Side-chain substitutions in a minibinder against a winged helix protein

The target is a winged helix DNA-binding domain-containing protein from Actinomycetes.

Target sequence: MELDDVVHQRVRLGILAVLHAAEAAEFSYLKQLLELTDGNLKRHLDVLVEAGYVTSERTGTGRRRTTITITEPGRAAFRREIESLRRLAEQPLPPTNVER

Starting binder sequence: SPILEAIRDLLALVKRRGARTVEEVEQAHRDFVADFRRRSTLSPATIRRVVEGLIDFYWYLVALPSSQ

Folding the sequences together gives this model.
Amino acid sequence: MELDDVVHQRVRLGILAVLHAAEAAEFSYLKQLLELTDGNLKRHLDVLVEAGYVTSERTGTGRRRTTITITEPGRAAFRREIESLRRLAEQPLPPTNVER
Amino acid sequence: SPILEAIRDLLALVKRRGARTVEEVEQAHRDFVADFRRRSTLSPATIRRVVEGLIDFYWYLVALPSSQ
Repeated sequence: MELDDVVHQRVRLGILAVLHAAEAAEFSYLKQLLELTDGNLKRHLDVLVEAGYVTSERTGTGRRRTTITITEPGRAAFRREIESLRRLAEQPLPPTNVER
Repeated sequence: SPILEAIRDLLALVKRRGARTVEEVEQAHRDFVADFRRRSTLSPATIRRVVEGLIDFYWYLVALPSSQ
């Protein structure tokens, strides 16, 4: 199996997709962007943190400002997952490189 | 962050069109990326990074089926 079960999950793939592009985002922004509940997002972030794919750090005192940052292992895991998905679905979906 | 704004605006476009099939999501994504490239005032390196992120985000959108 070439797929990583930590990354091969809708919510976690979405979190990594956002963070791969942006490097970091606040918890509340991810929640609103991906339309998640606090509990659902926290559960999936805990899995990603345990895997070493993201870090979670409070960036303010007395508030629930938490910044989620992708790690280098997380970037690598996301990239491999995307490459695997492209190979599995390769003919009908990917546009040509010049279309970007 | 322009990358986060781009992702937000892409998701808004997908939702506004009611895109539910892979084909509908692909079209919304292609339209969005083309418009972003045309209108962006960001550096070429930043545009490339944003566009690459949006392509990876496309795979997230279509890898997990939406209800029909």

Every structure and outcome here comes from computational prediction, with nothing measured at the bench.

Design 1. The starting binder, our first incumbent, receives I3M and L64N. Its I3, in helix 1, rests against target A21 and A22, while L64, in a loop, lies against target R10. Predicted binding is greatly reduced, and the variant cannot be placed on the target with confidence. Flexible methionine may fit the alanines poorly, or short asparagine may cover less of the arginine, but the two effects cannot be separated.

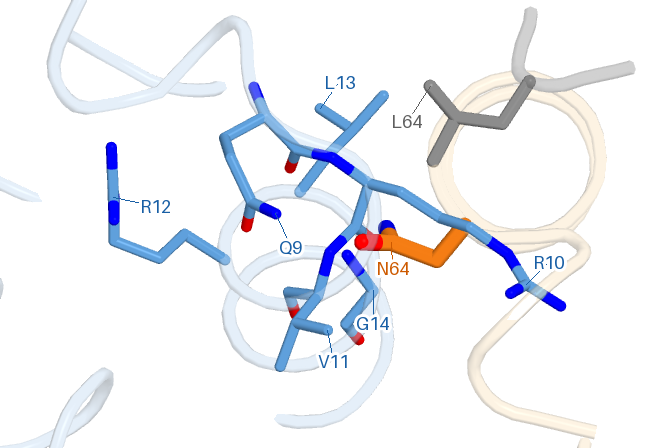
L64N is overlaid on the incumbent's pose near target Q9, R10 and L13, with the old side chain gray, the new one orange and target residues blue. Each close-up shows one of several predicted models, with close polar atoms joined by dashes; the text goes by what most predictions agree on, which may be fewer bonds.

Design 2. L4P and L11Y both alter helix 1. Binder L4 touches target A22, A25 and Y29, with a backbone hydrogen bond to Y29, and binder L11 touches target L33. The pair sharply reduces predicted binding, leaving no reliable pose. Proline lacks an amide hydrogen and restricts the backbone, while tyrosine adds bulk, so either could disturb the fit.

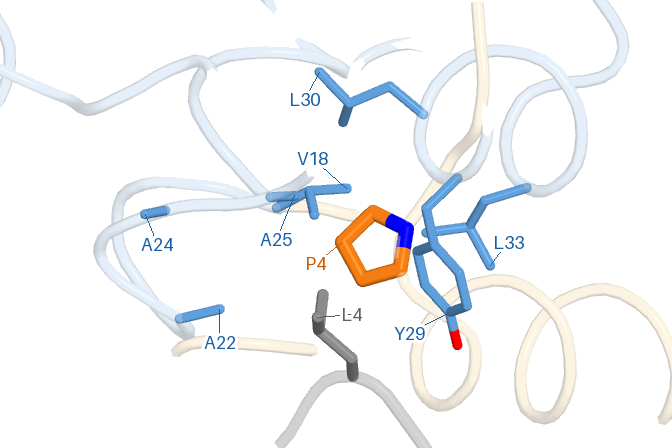
L4P is overlaid on the incumbent's pose among target A22, A25 and Y29.

Design 3. I3L changes the binder residue beside target A21 and A22, and R8I replaces a helix 1 arginine that leans on target L33. Predicted binding is much reduced. There is no trustworthy complex to inspect, but evidently a more hydrophobic side chain near a target leucine does not guarantee a gain. Moving the branch point at position 3, or adding one near the backbone at position 8, may spoil the packing.

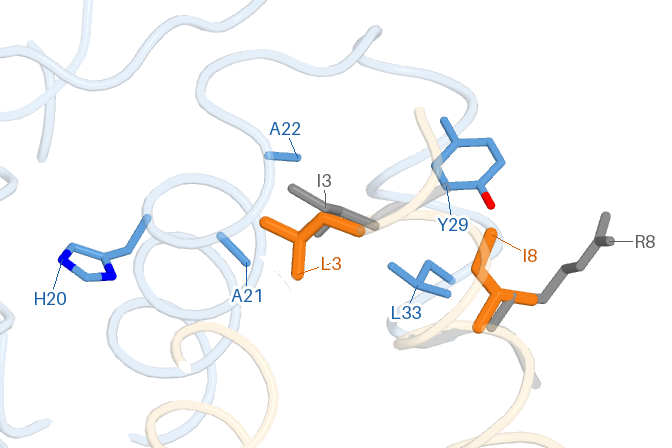
I3L and R8I are superimposed on the incumbent's pose with target A21, A22, Y29 and L33.

Design 4. R8K and L11I replace two binder residues that contact target L33, preserving the charge of one and the hydrophobicity of the other. Predicted binding is reduced, and the binder's placement is uncertain. Shape may matter as much as chemical class here, since lysine lacks arginine's flat tip and isoleucine branches closer to the backbone than leucine.

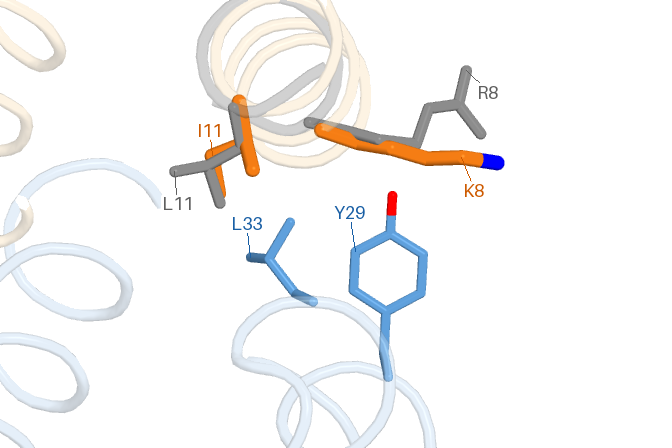
R8K and L11I appear with target Y29 and L33.

Design 5. I3T and L4Q put polar side chains where the binder meets target A21, A22, A25 and Y29. Predicted binding is essentially unchanged, so the start remains the incumbent. Binder T3 still touches A21 and A22, perhaps because it branches as isoleucine does. Binder Q4 keeps the packing and backbone hydrogen bond with Y29, and a new hydrogen bond to the backbone of target A24 may offset its lost contacts with A22 and A25.

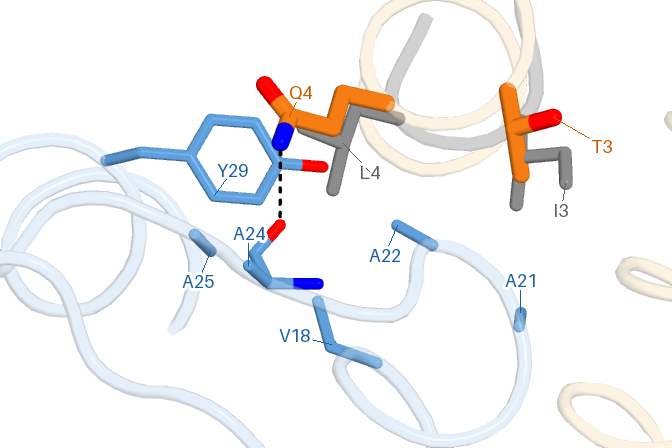
I3T and L4Q are shown with target A21, A22, A24, A25 and Y29.

Design 6. L64E alone replaces the binder's loop leucine, which lies along target R10. Predicted binding is improved, and this design becomes the incumbent. Binder E64 keeps the packing against R10 and adds a salt bridge, while binder D56 gains contact with target H20. Glutamate probably suits this spot because it offers the arginine both a short hydrocarbon stretch and an opposite charge.

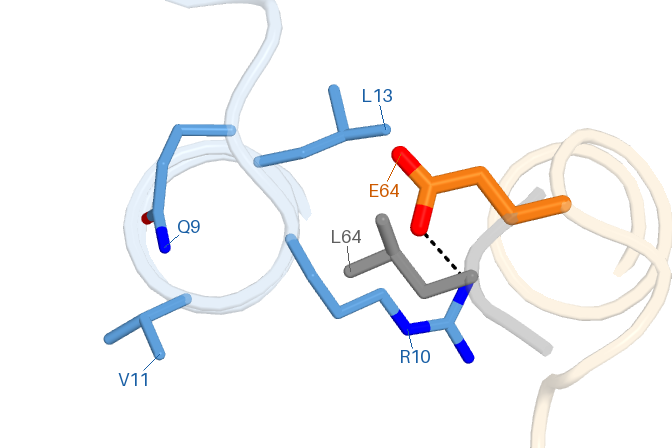
L64E is shown beside target Q9, R10, V11 and L13.

Design 7. R8G and L11E remove the two helix 1 side chains at positions 8 and 11 that rest on target L33. Predicted binding is reduced by a wide margin, and no dependable pose emerges. Glycine offers no side chain and tends to loosen helices, while glutamate would bring a charge against a hydrophobic residue. Either could account for the loss.

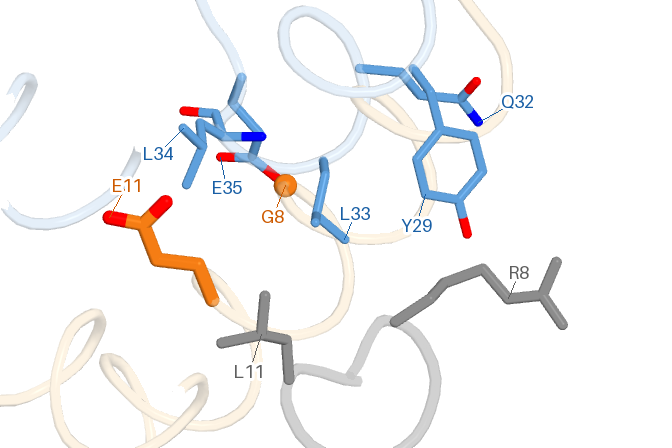
R8G and L11E are overlaid on the incumbent's pose near target Y29, L33 and E35.

Design 8. V51E and D56S fall in helix 3, where binder V51 has no consistent target contact and D56 touches and hydrogen-bonds to target H20. Together they improve predicted binding, and both pass into the new incumbent. Binder S56 keeps the hydrogen bond and touches target F78, while E51 finds no regular partner. Elsewhere, binder F57 trades target A17 for L33, and binder R8 and A63 lose their packing on target L33 and L85, respectively. These mixed changes do not clearly explain the gain.

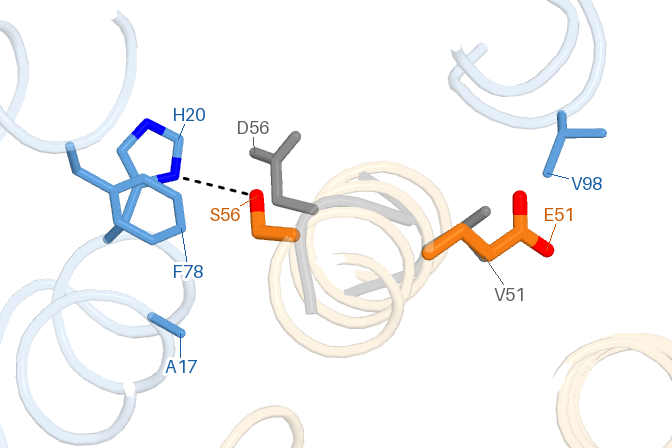
D56S and V51E appear with target A17, H20, F78 and V98.

Design 9. R8H changes a binder residue that now only grazes target Y29 and L33, and E26D shortens a helix 2 residue with no lasting target contact. Predicted binding is strongly reduced, with no credible placement. The old contacts offer little explanation. Histidine and aspartate both favor helices less than the residues they replace, so the cost may lie in the binder's own fold.

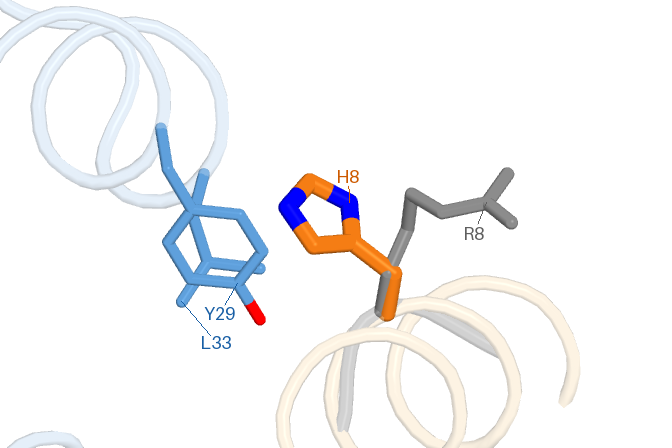
R8H is superimposed on the incumbent's pose beside target Y29 and L33.

Design 10. I55R and S56D alter neighbors in helix 3. Binder I55 touches target P94, while S56 hydrogen-bonds to target H20 and touches F78. Predicted binding is about unchanged, and the incumbent stays. Binder R55 makes no persistent contact, and D56 retains just the hydrogen bond to H20. The lost packing may be worth little, or the substitutions may offset each other.

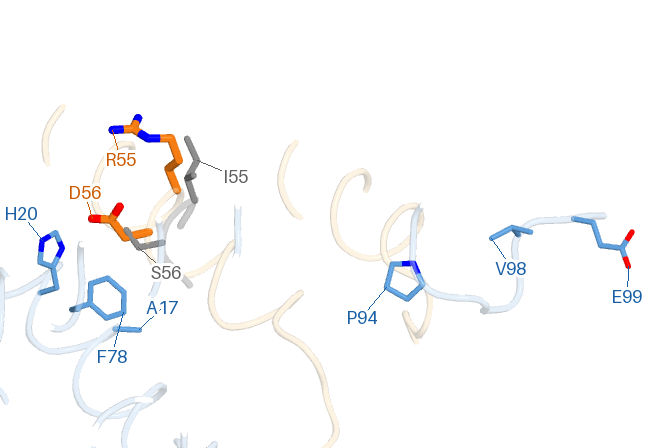
I55R and S56D are shown with target H20, F78 and P94.

Design 11. E52D and G53M also lie in helix 3, where binder E52 has no regular target partner and G53 just brushes target A21. The result is greatly reduced predicted binding, without a reliable pose. A glycine facing the target may allow a close approach that methionine would block, although aspartate could also weaken the helix.

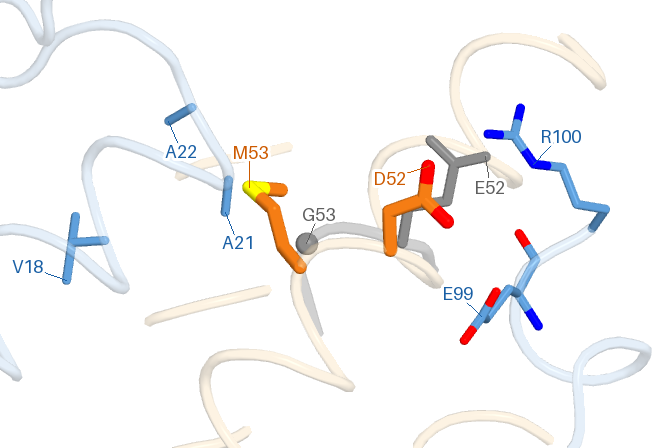
E52D and G53M are overlaid on the incumbent's pose near target V18, A21 and A22.

Design 12. L11N replaces the binder leucine on target L33, and S56D restores aspartate opposite target H20 and F78. Predicted binding is greatly improved, making this the incumbent. Binder N11 still touches L33 and now hydrogen-bonds to its backbone, while D56 hydrogen-bonds to H20 and rests against both H20 and F78. Binder W59 also gains target L85, and binder P65 gains target R10. Since S56D brings no net gain alongside I55R in design 10, asparagine's short amide reaching the target backbone is a plausible cause, but neither substitution is tested alone.

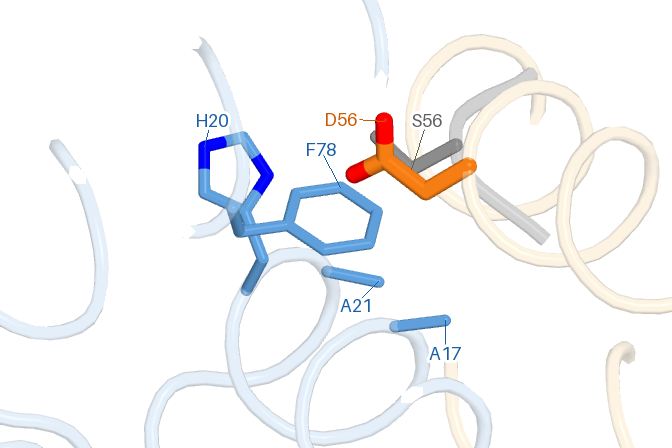
S56D appears among target A17, H20, A21 and F78.

Design 13. I3T and I7L change two helix 1 isoleucines, the first against target A21 and A22, the second spanning target V18 and L33. Predicted binding is sharply reduced. Binder T3 keeps its alanine contacts, but L7 touches only V18, and binder D56 loses its packing against target H20. Because design 5 tolerates threonine, suspicion falls on leucine's different shape, though that comparison involves a different background.

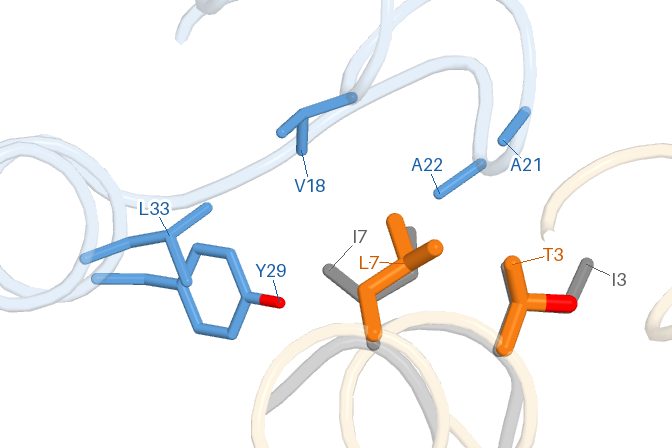
I7L and I3T are shown with target V18, A21, A22 and L33.

Design 14. I7V alone trims a carbon from the binder side chain bridging target V18 and L33. This reduces predicted binding. Binder V7 holds L33 but loses V18, the reverse of what leucine does. Isoleucine seems to have the combination of length and branching needed to reach both.

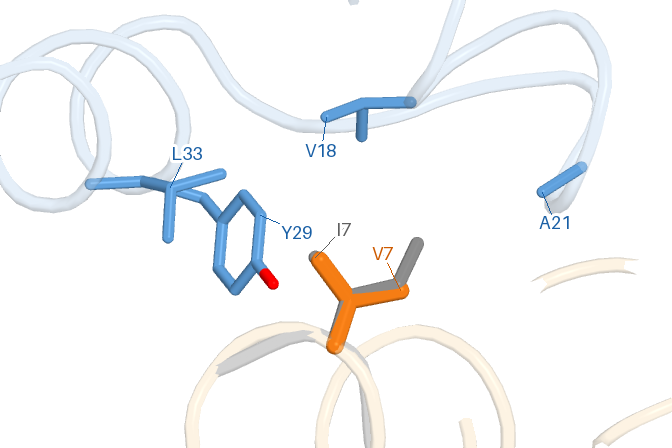
I7V is shown near target V18, A21, Y29 and L33.

Design 15. L4P is paired with A63L. Binder L4 sits against target A22, A25 and Y29, with a backbone hydrogen bond to Y29, while binder A63, in the loop, has a backbone hydrogen bond with target R10. Predicted binding is much reduced, and the complex is too uncertain to read. Proline is a suspect shared with design 2, but a bulky leucine could also push the loop away from R10.

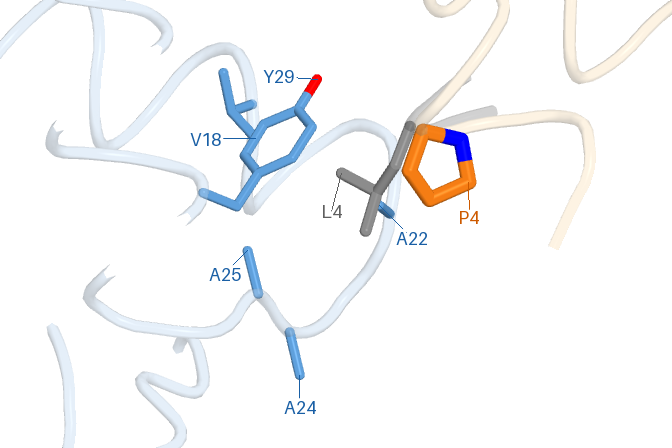
L4P is superimposed on the incumbent's pose with target A22, A24, A25 and Y29.

Design 16. L4I reshapes the binder leucine on target A22, A25 and Y29, and N11H replaces the asparagine that touches target L33 and bonds to its backbone. Predicted binding is heavily reduced. Binder I4 loses A25 while keeping its other interactions, and H11 touches L33 without the hydrogen bond. Histidine's ring may be unable to position a donor as asparagine does, and looser packing at position 4 may add to the cost.

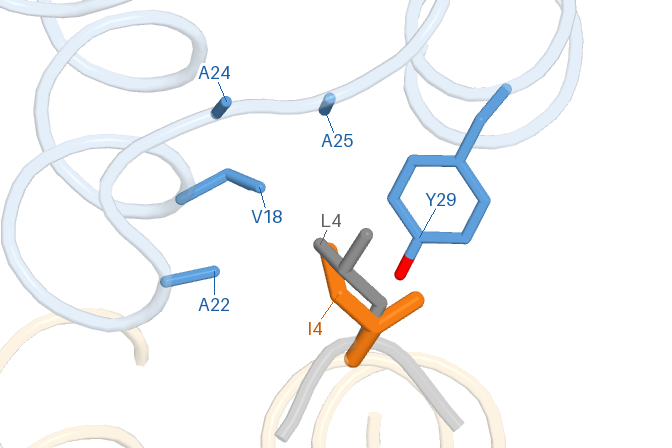
L4I appears beside target A22, A25 and Y29.

Design 17. I3V shortens the binder side chain on target A21 and A22, and R8P replaces the arginine that skims target Y29 and L33. Predicted binding is greatly reduced, with no convincing pose. Proline within helix 1 probably distorts the segment carrying binder I7 and N11, although a contribution from valine cannot be excluded.

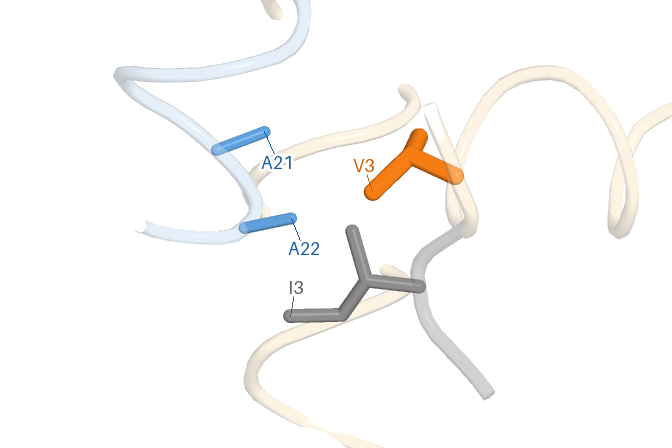
I3V is overlaid on the incumbent's pose next to target A21 and A22.

The best design overall is design 12, whose predicted binding is greatly improved over the start and whose interface is modelled with confidence. It carries L11N, V51E and L64E, with position 56 back at its original aspartate.

Final binder sequence: SPILEAIRDLNALVKRRGARTVEEVEQAHRDFVADFRRRSTLSPATIRRVEEGLIDFYWYLVAEPSSQ

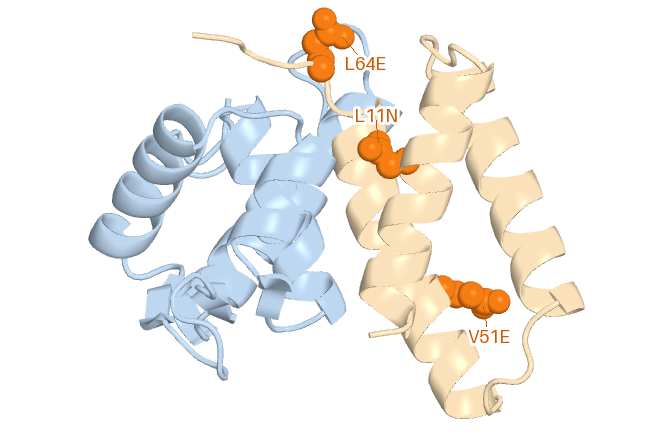
The whole final complex shows the target in pale blue and the binder in pale orange, with side chains that differ from the start as orange spheres.

Along binder helix 1, the predictions favor closely fitted hydrophobic side chains: I3 on target A21 and A22, L4 on target A22, A25 and Y29, and especially I7 between target V18 and L33. Threonine and glutamine are tolerated together at positions 3 and 4. Farther along, the favored design turns polar, with N11 bonding to the backbone of target L33 and K15 forming a salt bridge with target E35.

In helix 3, aspartate or serine at position 56 can hydrogen-bond to target H20. The binder's aromatic residues supply broad packing, though none is varied here: F57 on target V18 and L33, W59 on target I82, L85 and R86, and Y60 on target R10, L13, G14 and L34. The binder loop meets R10 through A63 and P65. Glutamate is favored over leucine at position 64, although its salt bridge is not among the final modelled contacts.

The predictions argue most directly against shortening binder I7. From paired substitutions, they also suggest avoiding leucine at position 7, proline or glycine substitutions in helix 1, bulk at positions 53 and 63, and rings or negative charge at position 11. They favor keeping R8 too, since every design that replaces it has reduced predicted binding, even when the arginine hardly reaches the target.